Design review of a minibinder against a Burkholderiaceae Lrp/AsnC family regulator

The starting design was a 91-residue, three-helix minibinder, modelled with its first two helices against an Lrp/AsnC family transcriptional regulator from Burkholderiaceae.

Target sequence: MQASQTQIDAFNSLSTKEISDTQKRIVETFGGDLRLTFTREEIAARVSLKVATVCGRVNELVKAGVLAGRGDTKRPGHRNKEQLIGLPVEVAA

Starting binder sequence: QLSRLQYYGITLAMQNAMRRVRRIAEEEDENGEEELRELLRVLARYERKIRRFPDAEDRRRAEELARAFREALRSVLAAVKRRRRRRRRRR

In silico complex, binder last:
Amino acid sequence: MQASQTQIDAFNSLSTKEISDTQKRIVETFGGDLRLTFTREEIAARVSLKVATVCGRVNELVKAGVLAGRGDTKRPGHRNKEQLIGLPVEVAA
Amino acid sequence: QLSRLQYYGITLAMQNAMRRVRRIAEEEDENGEEELRELLRVLARYERKIRRFPDAEDRRRAEELARAFREALRSVLAAVKRRRRRRRRRR
Repeated sequence: MQASQTQIDAFNSLSTKEISDTQKRIVETFGGDLRLTFTREEIAARVSLKVATVCGRVNELVKAGVLAGRGDTKRPGHRNKEQLIGLPVEVAA
Repeated sequence: QLSRLQYYGITLAMQNAMRRVRRIAEEEDENGEEELRELLRVLARYERKIRRFPDAEDRRRAEELARAFREALRSVLAAVKRRRRRRRRRR
């Protein structure tokens, strides 16, 4: 039994695009600077993509441990707190 | 999959941080020493993730990069401390 073309394509995709261009661009916005924290909306603006697109990519990066939540921000005019994202710095409880 | 994202994402983040470390070495920012110590803590968190990579080759390569990053951090931290002592004597 040989692998299907779909399985071969999935394998090749993993071996050549293990991190998407969008994920790379998001990581690059921080440039290794641990002081930078952004909301998902702010990241979307910086990479010039729709917020919905960026949210999924940020969620993947946080789950992977590449980025982490860095607290919340409450902005005037916003209904809800928005999570700040940044490099995974140890945060006191 | 998630483990492959961990590998590429963490290695990319460390490479970016190494560039930031070099910029700290070039700048006379008063807070450079504290930023370097915080980066050591970030590196420690990445090292914990790396130790749990399921793929041995990914783990080996990421550990090699982590060692280079730690060496760079230590080297620049020492240089920043020397510059800080020099500035304090001028005051």

On the binder's first helix, Leu5 sat among the target's Ile19, Gln23, Glu60 and Ala64, and Gln6 hydrogen-bonded to the backbone of that alanine. Binder Tyr8 lay against target Glu18 and Ile19, and binder Leu12 against target Lys24 and Val27. The second helix covered the target's loops, with Glu35, Glu38 and Leu39 around target Leu34, and Val42, Arg45 and Tyr46 around target Pro88.

Each mutant was built on the best design so far, called the template, and compared with it. All structures and outcomes were computed, and none was measured experimentally.

The N16L mutation was predicted to help binding. On the first helix, Asn16 had hydrogen-bonded to target Glu28 and touched Gly31. Leucine gave up that bond but rested against the target's Val27, Glu28 and Gly31, suggesting that nonpolar coverage was worth more here than the polar contact. This mutant became the template.

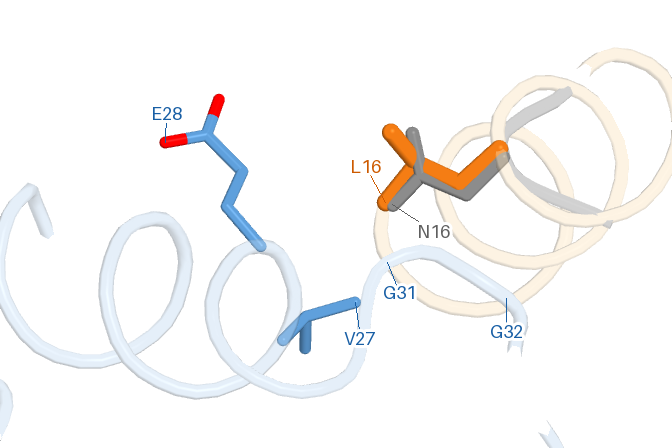
N16L beside target Val27, Glu28, Gly31 and Gly32, with the old side chain gray, the new one orange and target residues blue. In every panel, a dashed line is a polar contact in that particular model; the description keeps to bonds found in a majority of the models.

Following A13R, the modelled complex was far less stable. Ala13, on the first helix, had only grazed target Val27, and the arginine mutant could not be placed reliably. A long, charged side chain probably did not fit so close to this nonpolar surface. Alanine stayed.

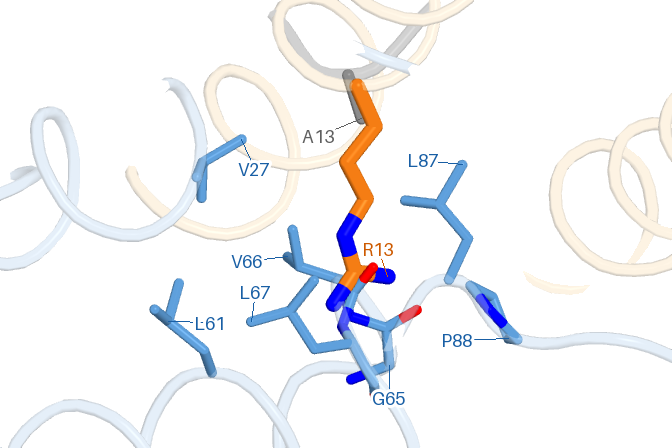
A13R laid onto the template's pose, near target Val27, Val66 and Leu87.

With Q15K, the binder's predicted affinity held about steady. Gln15 on the first helix had just reached target Phe11, while lysine found no lasting partner, and binder Arg41 lost contact with target Glu90. Neither contact appeared to matter much, and the mutation was not kept.

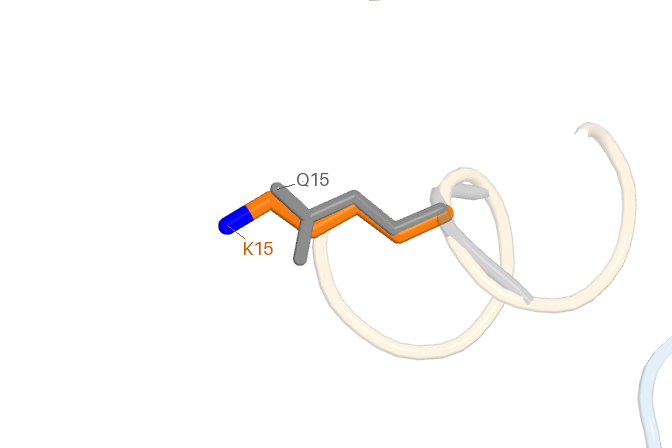
Q15K, with no target residue close enough to be drawn.

The next change was T11L, and the computed outcome was a decline in binding. Neither threonine nor leucine at this first-helix position made steady contact with the target, so the contacts did not explain the loss. The template kept Thr11.

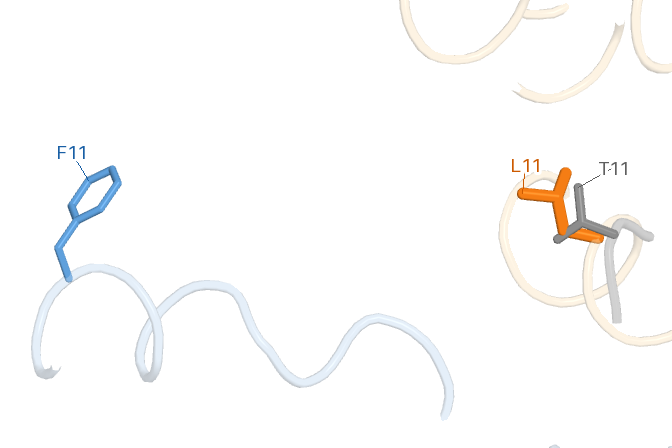
T11L shown with target Phe11.

G9Y seemed, in the model, to hurt binding severely. Gly9 on the first helix had lightly touched target Ile19 and Val66, and with tyrosine no dependable binding arrangement emerged. Having no side chain, glycine likely let the helix approach more closely than an aromatic ring could. The mutant was dropped.

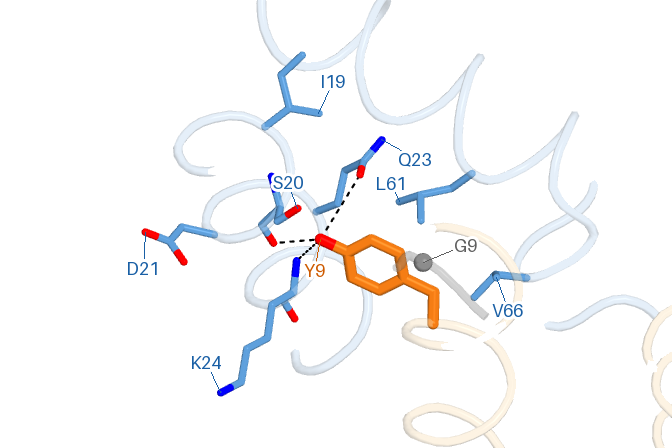
G9Y among target Ile19, Gln23, Lys24, Leu61 and Val66.

After R20W, the complex was predicted to be less stable. Arg20, further along the first helix, had lain against target Gly32 and Asp33. Tryptophan kept both, reached Leu34 and Arg35 in the same loop, and hydrogen-bonded to Asp33. However, binder Glu35 lost its contact with target Leu34, so the ring may have disturbed neighboring packing despite its own gains. Arginine was retained.

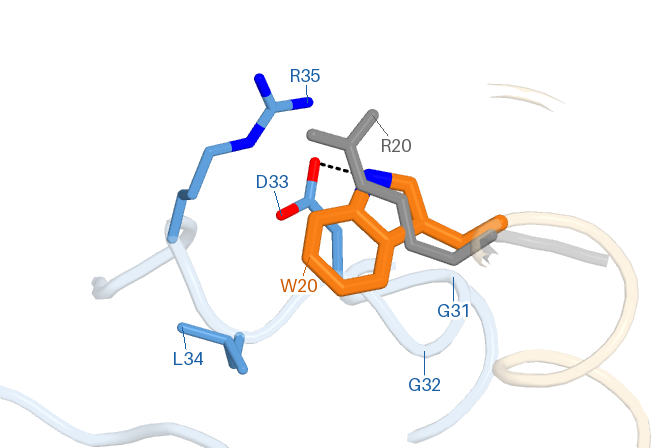
R20W beside the target loop from Gly31 to Arg35.

The binder was then modified through D29E, E38L, R48D and E71R, and its predicted affinity rose. In the binder's loop, Glu29 formed a salt bridge with target Arg35 that the shorter aspartate had not made. On the second helix, Leu38 offered target Leu34 a nonpolar partner in place of glutamate, Asp48 gave up the salt bridge from Arg48 to target Glu90, and Arg41 gained contact with target Val89. Position 71, on the third helix, stayed out of the interface. The new bridge and the leucine pairing were plausible contributors, but neither was tested alone. All four mutations entered the template.

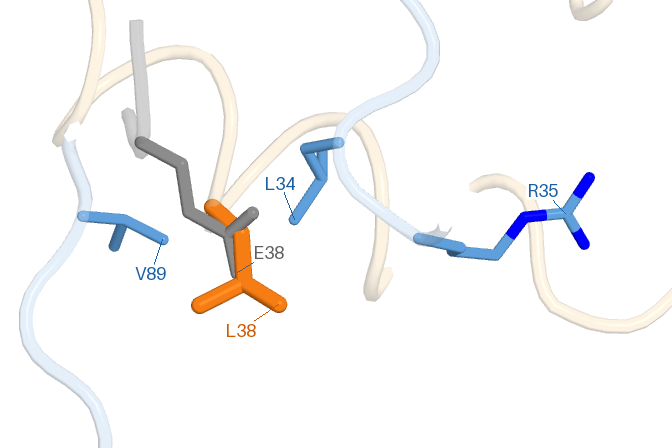
E38L with target Leu34, Arg35 and Val89.

A13R was tried on this new template, and the outcome was again a steep decline in predicted binding. Ala13 had brushed target Val27 and Val66, and arginine once more left the binder without a credible placement. The changes elsewhere had apparently made no room for it, and alanine remained.

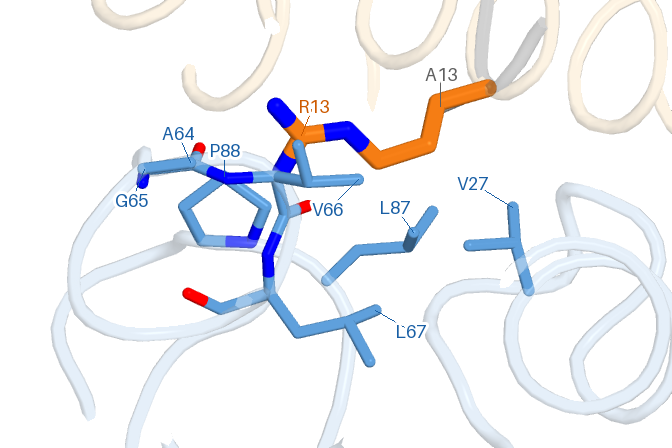
A13R laid onto the updated template's pose, near target Val27, Val66 and Pro88.

Together, L2D, I10F, L12Q and R45W were predicted to hurt binding badly. In the template, binder Leu2 had touched target Ala64, Ile10 had met Val66, Leu12 had covered Lys24 and Val27, and Arg45 had leaned on Pro88. The mutant could not be positioned with confidence. Making two leucines polar could have weakened the packing, and the new rings could have crowded it, but these effects were inseparable. None of the mutations was kept.

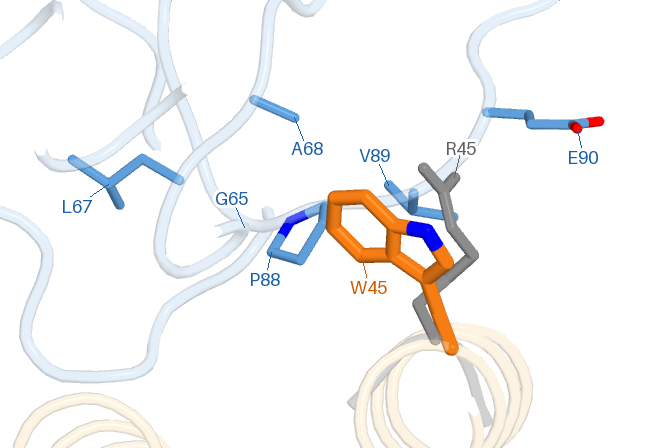
R45W laid onto the template's pose, near target Pro88, Val89 and Glu90.

Following L5E, the computed complex was much less stable. Leu5 had nestled among target Ile19, Gln23, Glu60 and Ala64. Glutamate hydrogen-bonded to Gln23 but lost that packing and brought its negative charge near Glu60. The bond probably could not repay the lost nonpolar contact and the added repulsion, and leucine stayed.

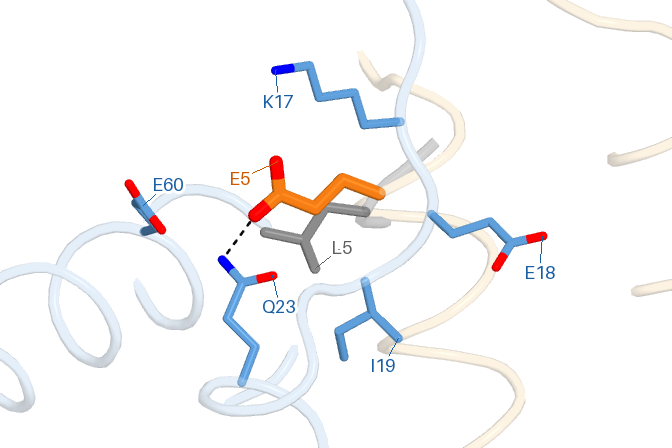
L5E with target Ile19, Gln23 and Glu60.

Through E35W, R45V, Y46M and K49N, all on the second helix, the binder's expected affinity fell sharply. Glu35 had touched target Leu34 and formed a salt bridge with Arg35, Arg45 had met target Pro88, and Lys49 had skimmed target Ala64 and Gly65. Tyr46 had lain against target Val66 and Pro88 while hydrogen-bonding to the Val66 backbone, a bond methionine could not reproduce. That was only one possible cause, since the mutant yielded no reliable complex to inspect. The template stood.

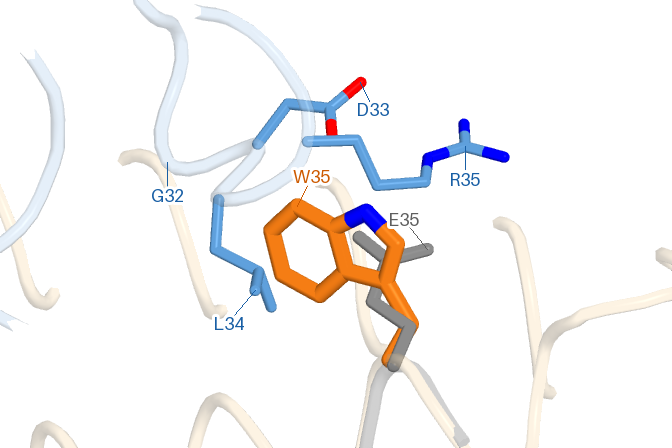
E35W laid onto the template's pose, beside target Gly32, Asp33, Leu34 and Arg35.

Another change, G9L, brought a decline in modelled binding. Where glycine had scarcely met target Ile19 and Val66, leucine pressed against Gln23 and Val66. Binder Leu5 lost target Gln23, Glu60 and Ala64 and picked up Ser20, while binder Tyr8 gained target Lys24. The added bulk seemed to lever Leu5 out of its seat, and glycine was kept.

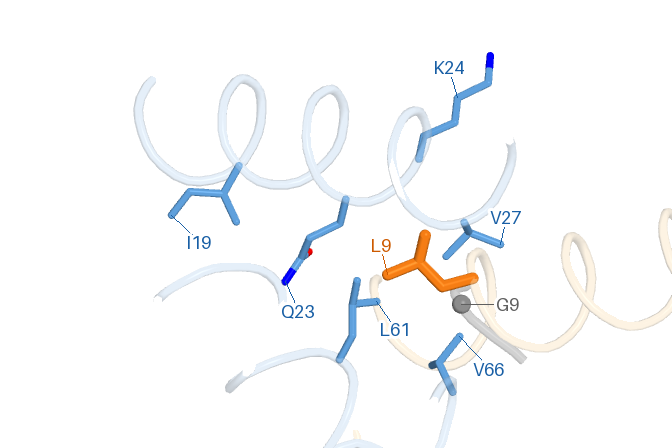
G9L among target Ile19, Gln23, Val27 and Val66.

R20L appeared to hurt predicted binding greatly. Leucine removed a positive charge near target Arg35, but it touched only Asp33 where arginine had also covered Gly32, and binder Glu35 again came away from target Leu34. Since tryptophan had also fared worse, arginine's flexible, charged side chain may have suited this acidic spot better than a hydrophobic one. Arg20 stayed.

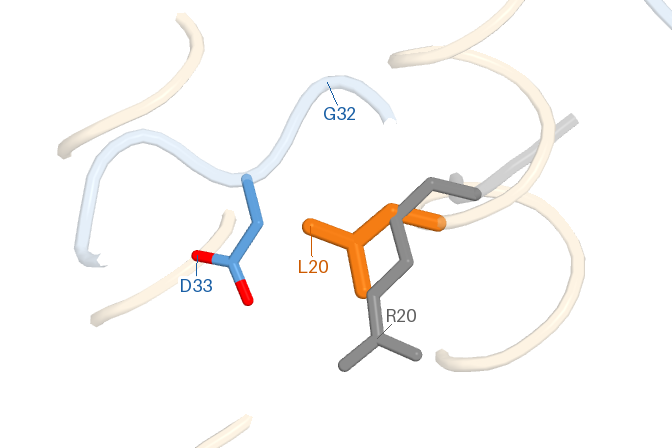
R20L beside target Gly32 and Asp33.

After K49L, the modelled complex was about equally stable. Lys49 on the second helix had made glancing contact with target Ala64 and Gly65. Leucine settled against Gly65, while binder Arg41 lost target Val89. This looked like an even trade at the edge of the interface, and it was not carried forward.

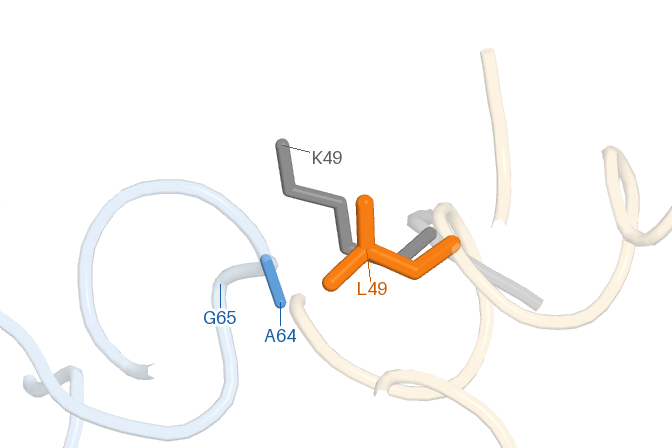
K49L with target Ala64 and Gly65.

When the binder was modified through Y8T, L39K, R61H and R84E, its computed affinity fell steeply. Tyr8 had covered target Glu18 and Ile19, and Leu39 had met target Leu34, whereas the two third-helix arginines had no stable target contacts. No trustworthy pose was found. The lost ring and the charge beside Leu34 were the likelier causes, though neither was isolated. The mutant was set aside.

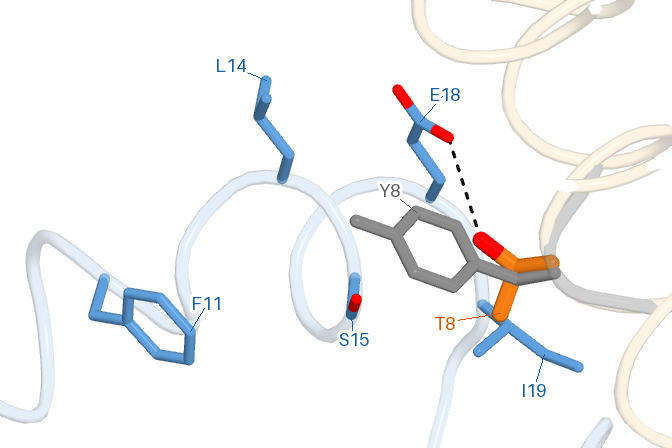
Y8T near target Phe11, Leu14, Glu18 and Ile19.

The combination of L5F, G9L, A13V and D58P produced essentially no change in predicted binding. The first helix's contacts nevertheless shifted: Phe5 traded the old leucine's partners for target Ser20, Leu9 met target Lys24 and Val27, and Val13 reached target Leu87. Binder Gln6 lost its backbone hydrogen bond, Tyr8 exchanged target Ile19 for Lys24, and Leu12 left target Val27. Position 58 on the third helix made no steady contact. Because G9L alone had been worse, its companions apparently compensated, perhaps by seating the helix differently. The template was unchanged.

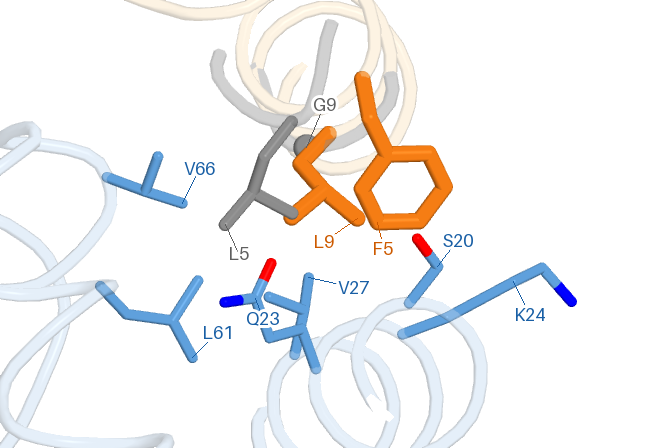
L5F and G9L with target Ser20, Gln23, Lys24, Val27 and Val66.

The set Y8V, L39R, A68V and R84E was predicted to hurt binding severely. Val8 still touched target Glu18 and Ile19, and Arg39 kept target Leu34 while adding a hydrogen bond to the Gly32 backbone. Binder Arg4 gained a salt bridge with target Glu18, and the third-helix positions stayed clear. These contacts did not explain the loss, although this was another poor result from shrinking Tyr8 and charging position 39 alongside R84E. Nothing was retained.

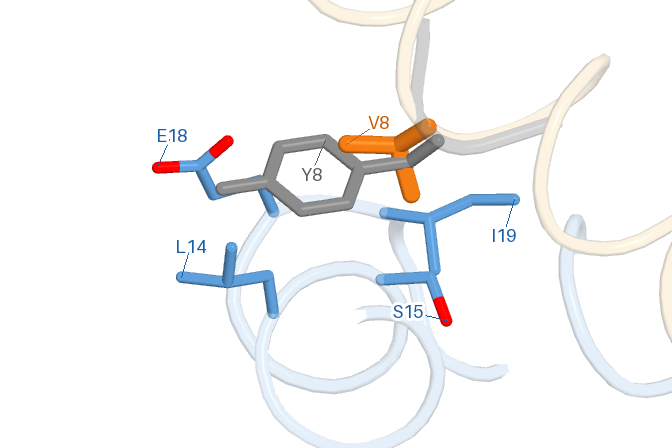
Y8V near target Leu14, Ser15, Glu18 and Ile19.

Following E35Y, the predicted complex was more stable. Glu35 on the second helix had formed a salt bridge with target Arg35 but sat near the like charge of Asp33. Tyrosine kept the packing against target Leu34 and Arg35 and hydrogen-bonded to the Leu34 backbone. Binder Arg20 moved from target Gly32 and Asp33 to bond with the Gly31 backbone, and binder Ile24 gained target Asp33. Relieved repulsion and the new bonds probably outweighed the lost bridge, and the mutation was kept.

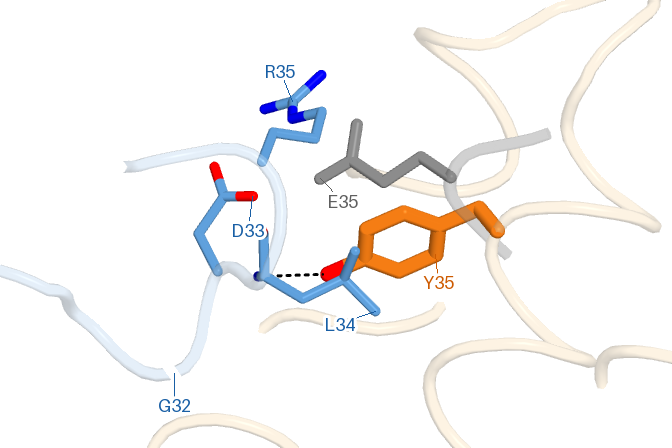
E35Y beside target Gly32, Asp33, Leu34 and Arg35.

That mutant was the best design overall. It carried N16L, D29E, E35Y, E38L, R48D and E71R, had a confidently modelled interface, and was predicted to bind far better than the starting design.

Final binder sequence: QLSRLQYYGITLAMQLAMRRVRRIAEEEEENGEEYLRLLLRVLARYEDKIRRFPDAEDRRRAEELARAFRRALRSVLAAVKRRRRRRRRRR

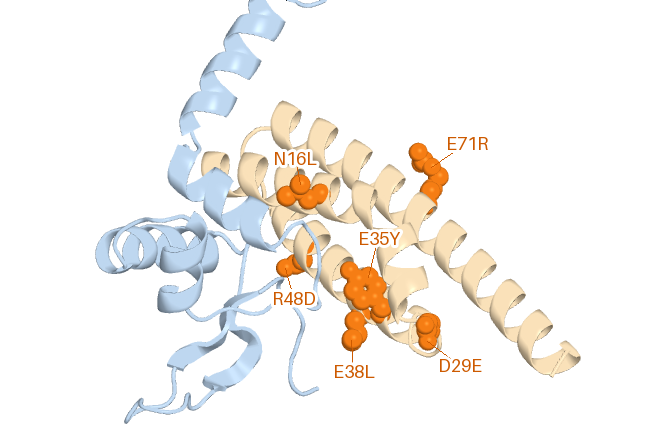
The whole final complex, with the target pale blue, the binder pale orange and side chains that differ from the start as orange spheres.

Taken together, the predictions favored a close-fitting, largely nonpolar first helix: Leu5 between target Ile19 and Ala64, Leu12 and Leu16 over target Val27, and small residues at binder positions 9 and 13. Around target Leu34, they favored Tyr35, with leucines at 38 and 39 and Arg20 nearby. The best design also placed Tyr8 on target Ile19 and Val42 on target Pro88, and its Gln6 and Tyr46 hydrogen-bonded to the target's backbone. Acidic binder residues met target Arg35, although the final salt bridges came from Glu27 and Glu28 rather than Glu29. Binder positions 8, 12, 29, 38, 39 and 46 were changed only in groups, and 6, 27, 28 and 42 never, so their individual needs remained less certain.

The predictions disfavored a negative charge at binder position 5, arginine at 13, hydrophobic replacements for Thr11 or Arg20, and bulk at 9 without compensating changes. Extra contacts alone were no assurance of stronger predicted binding, particularly when they came at the expense of existing packing.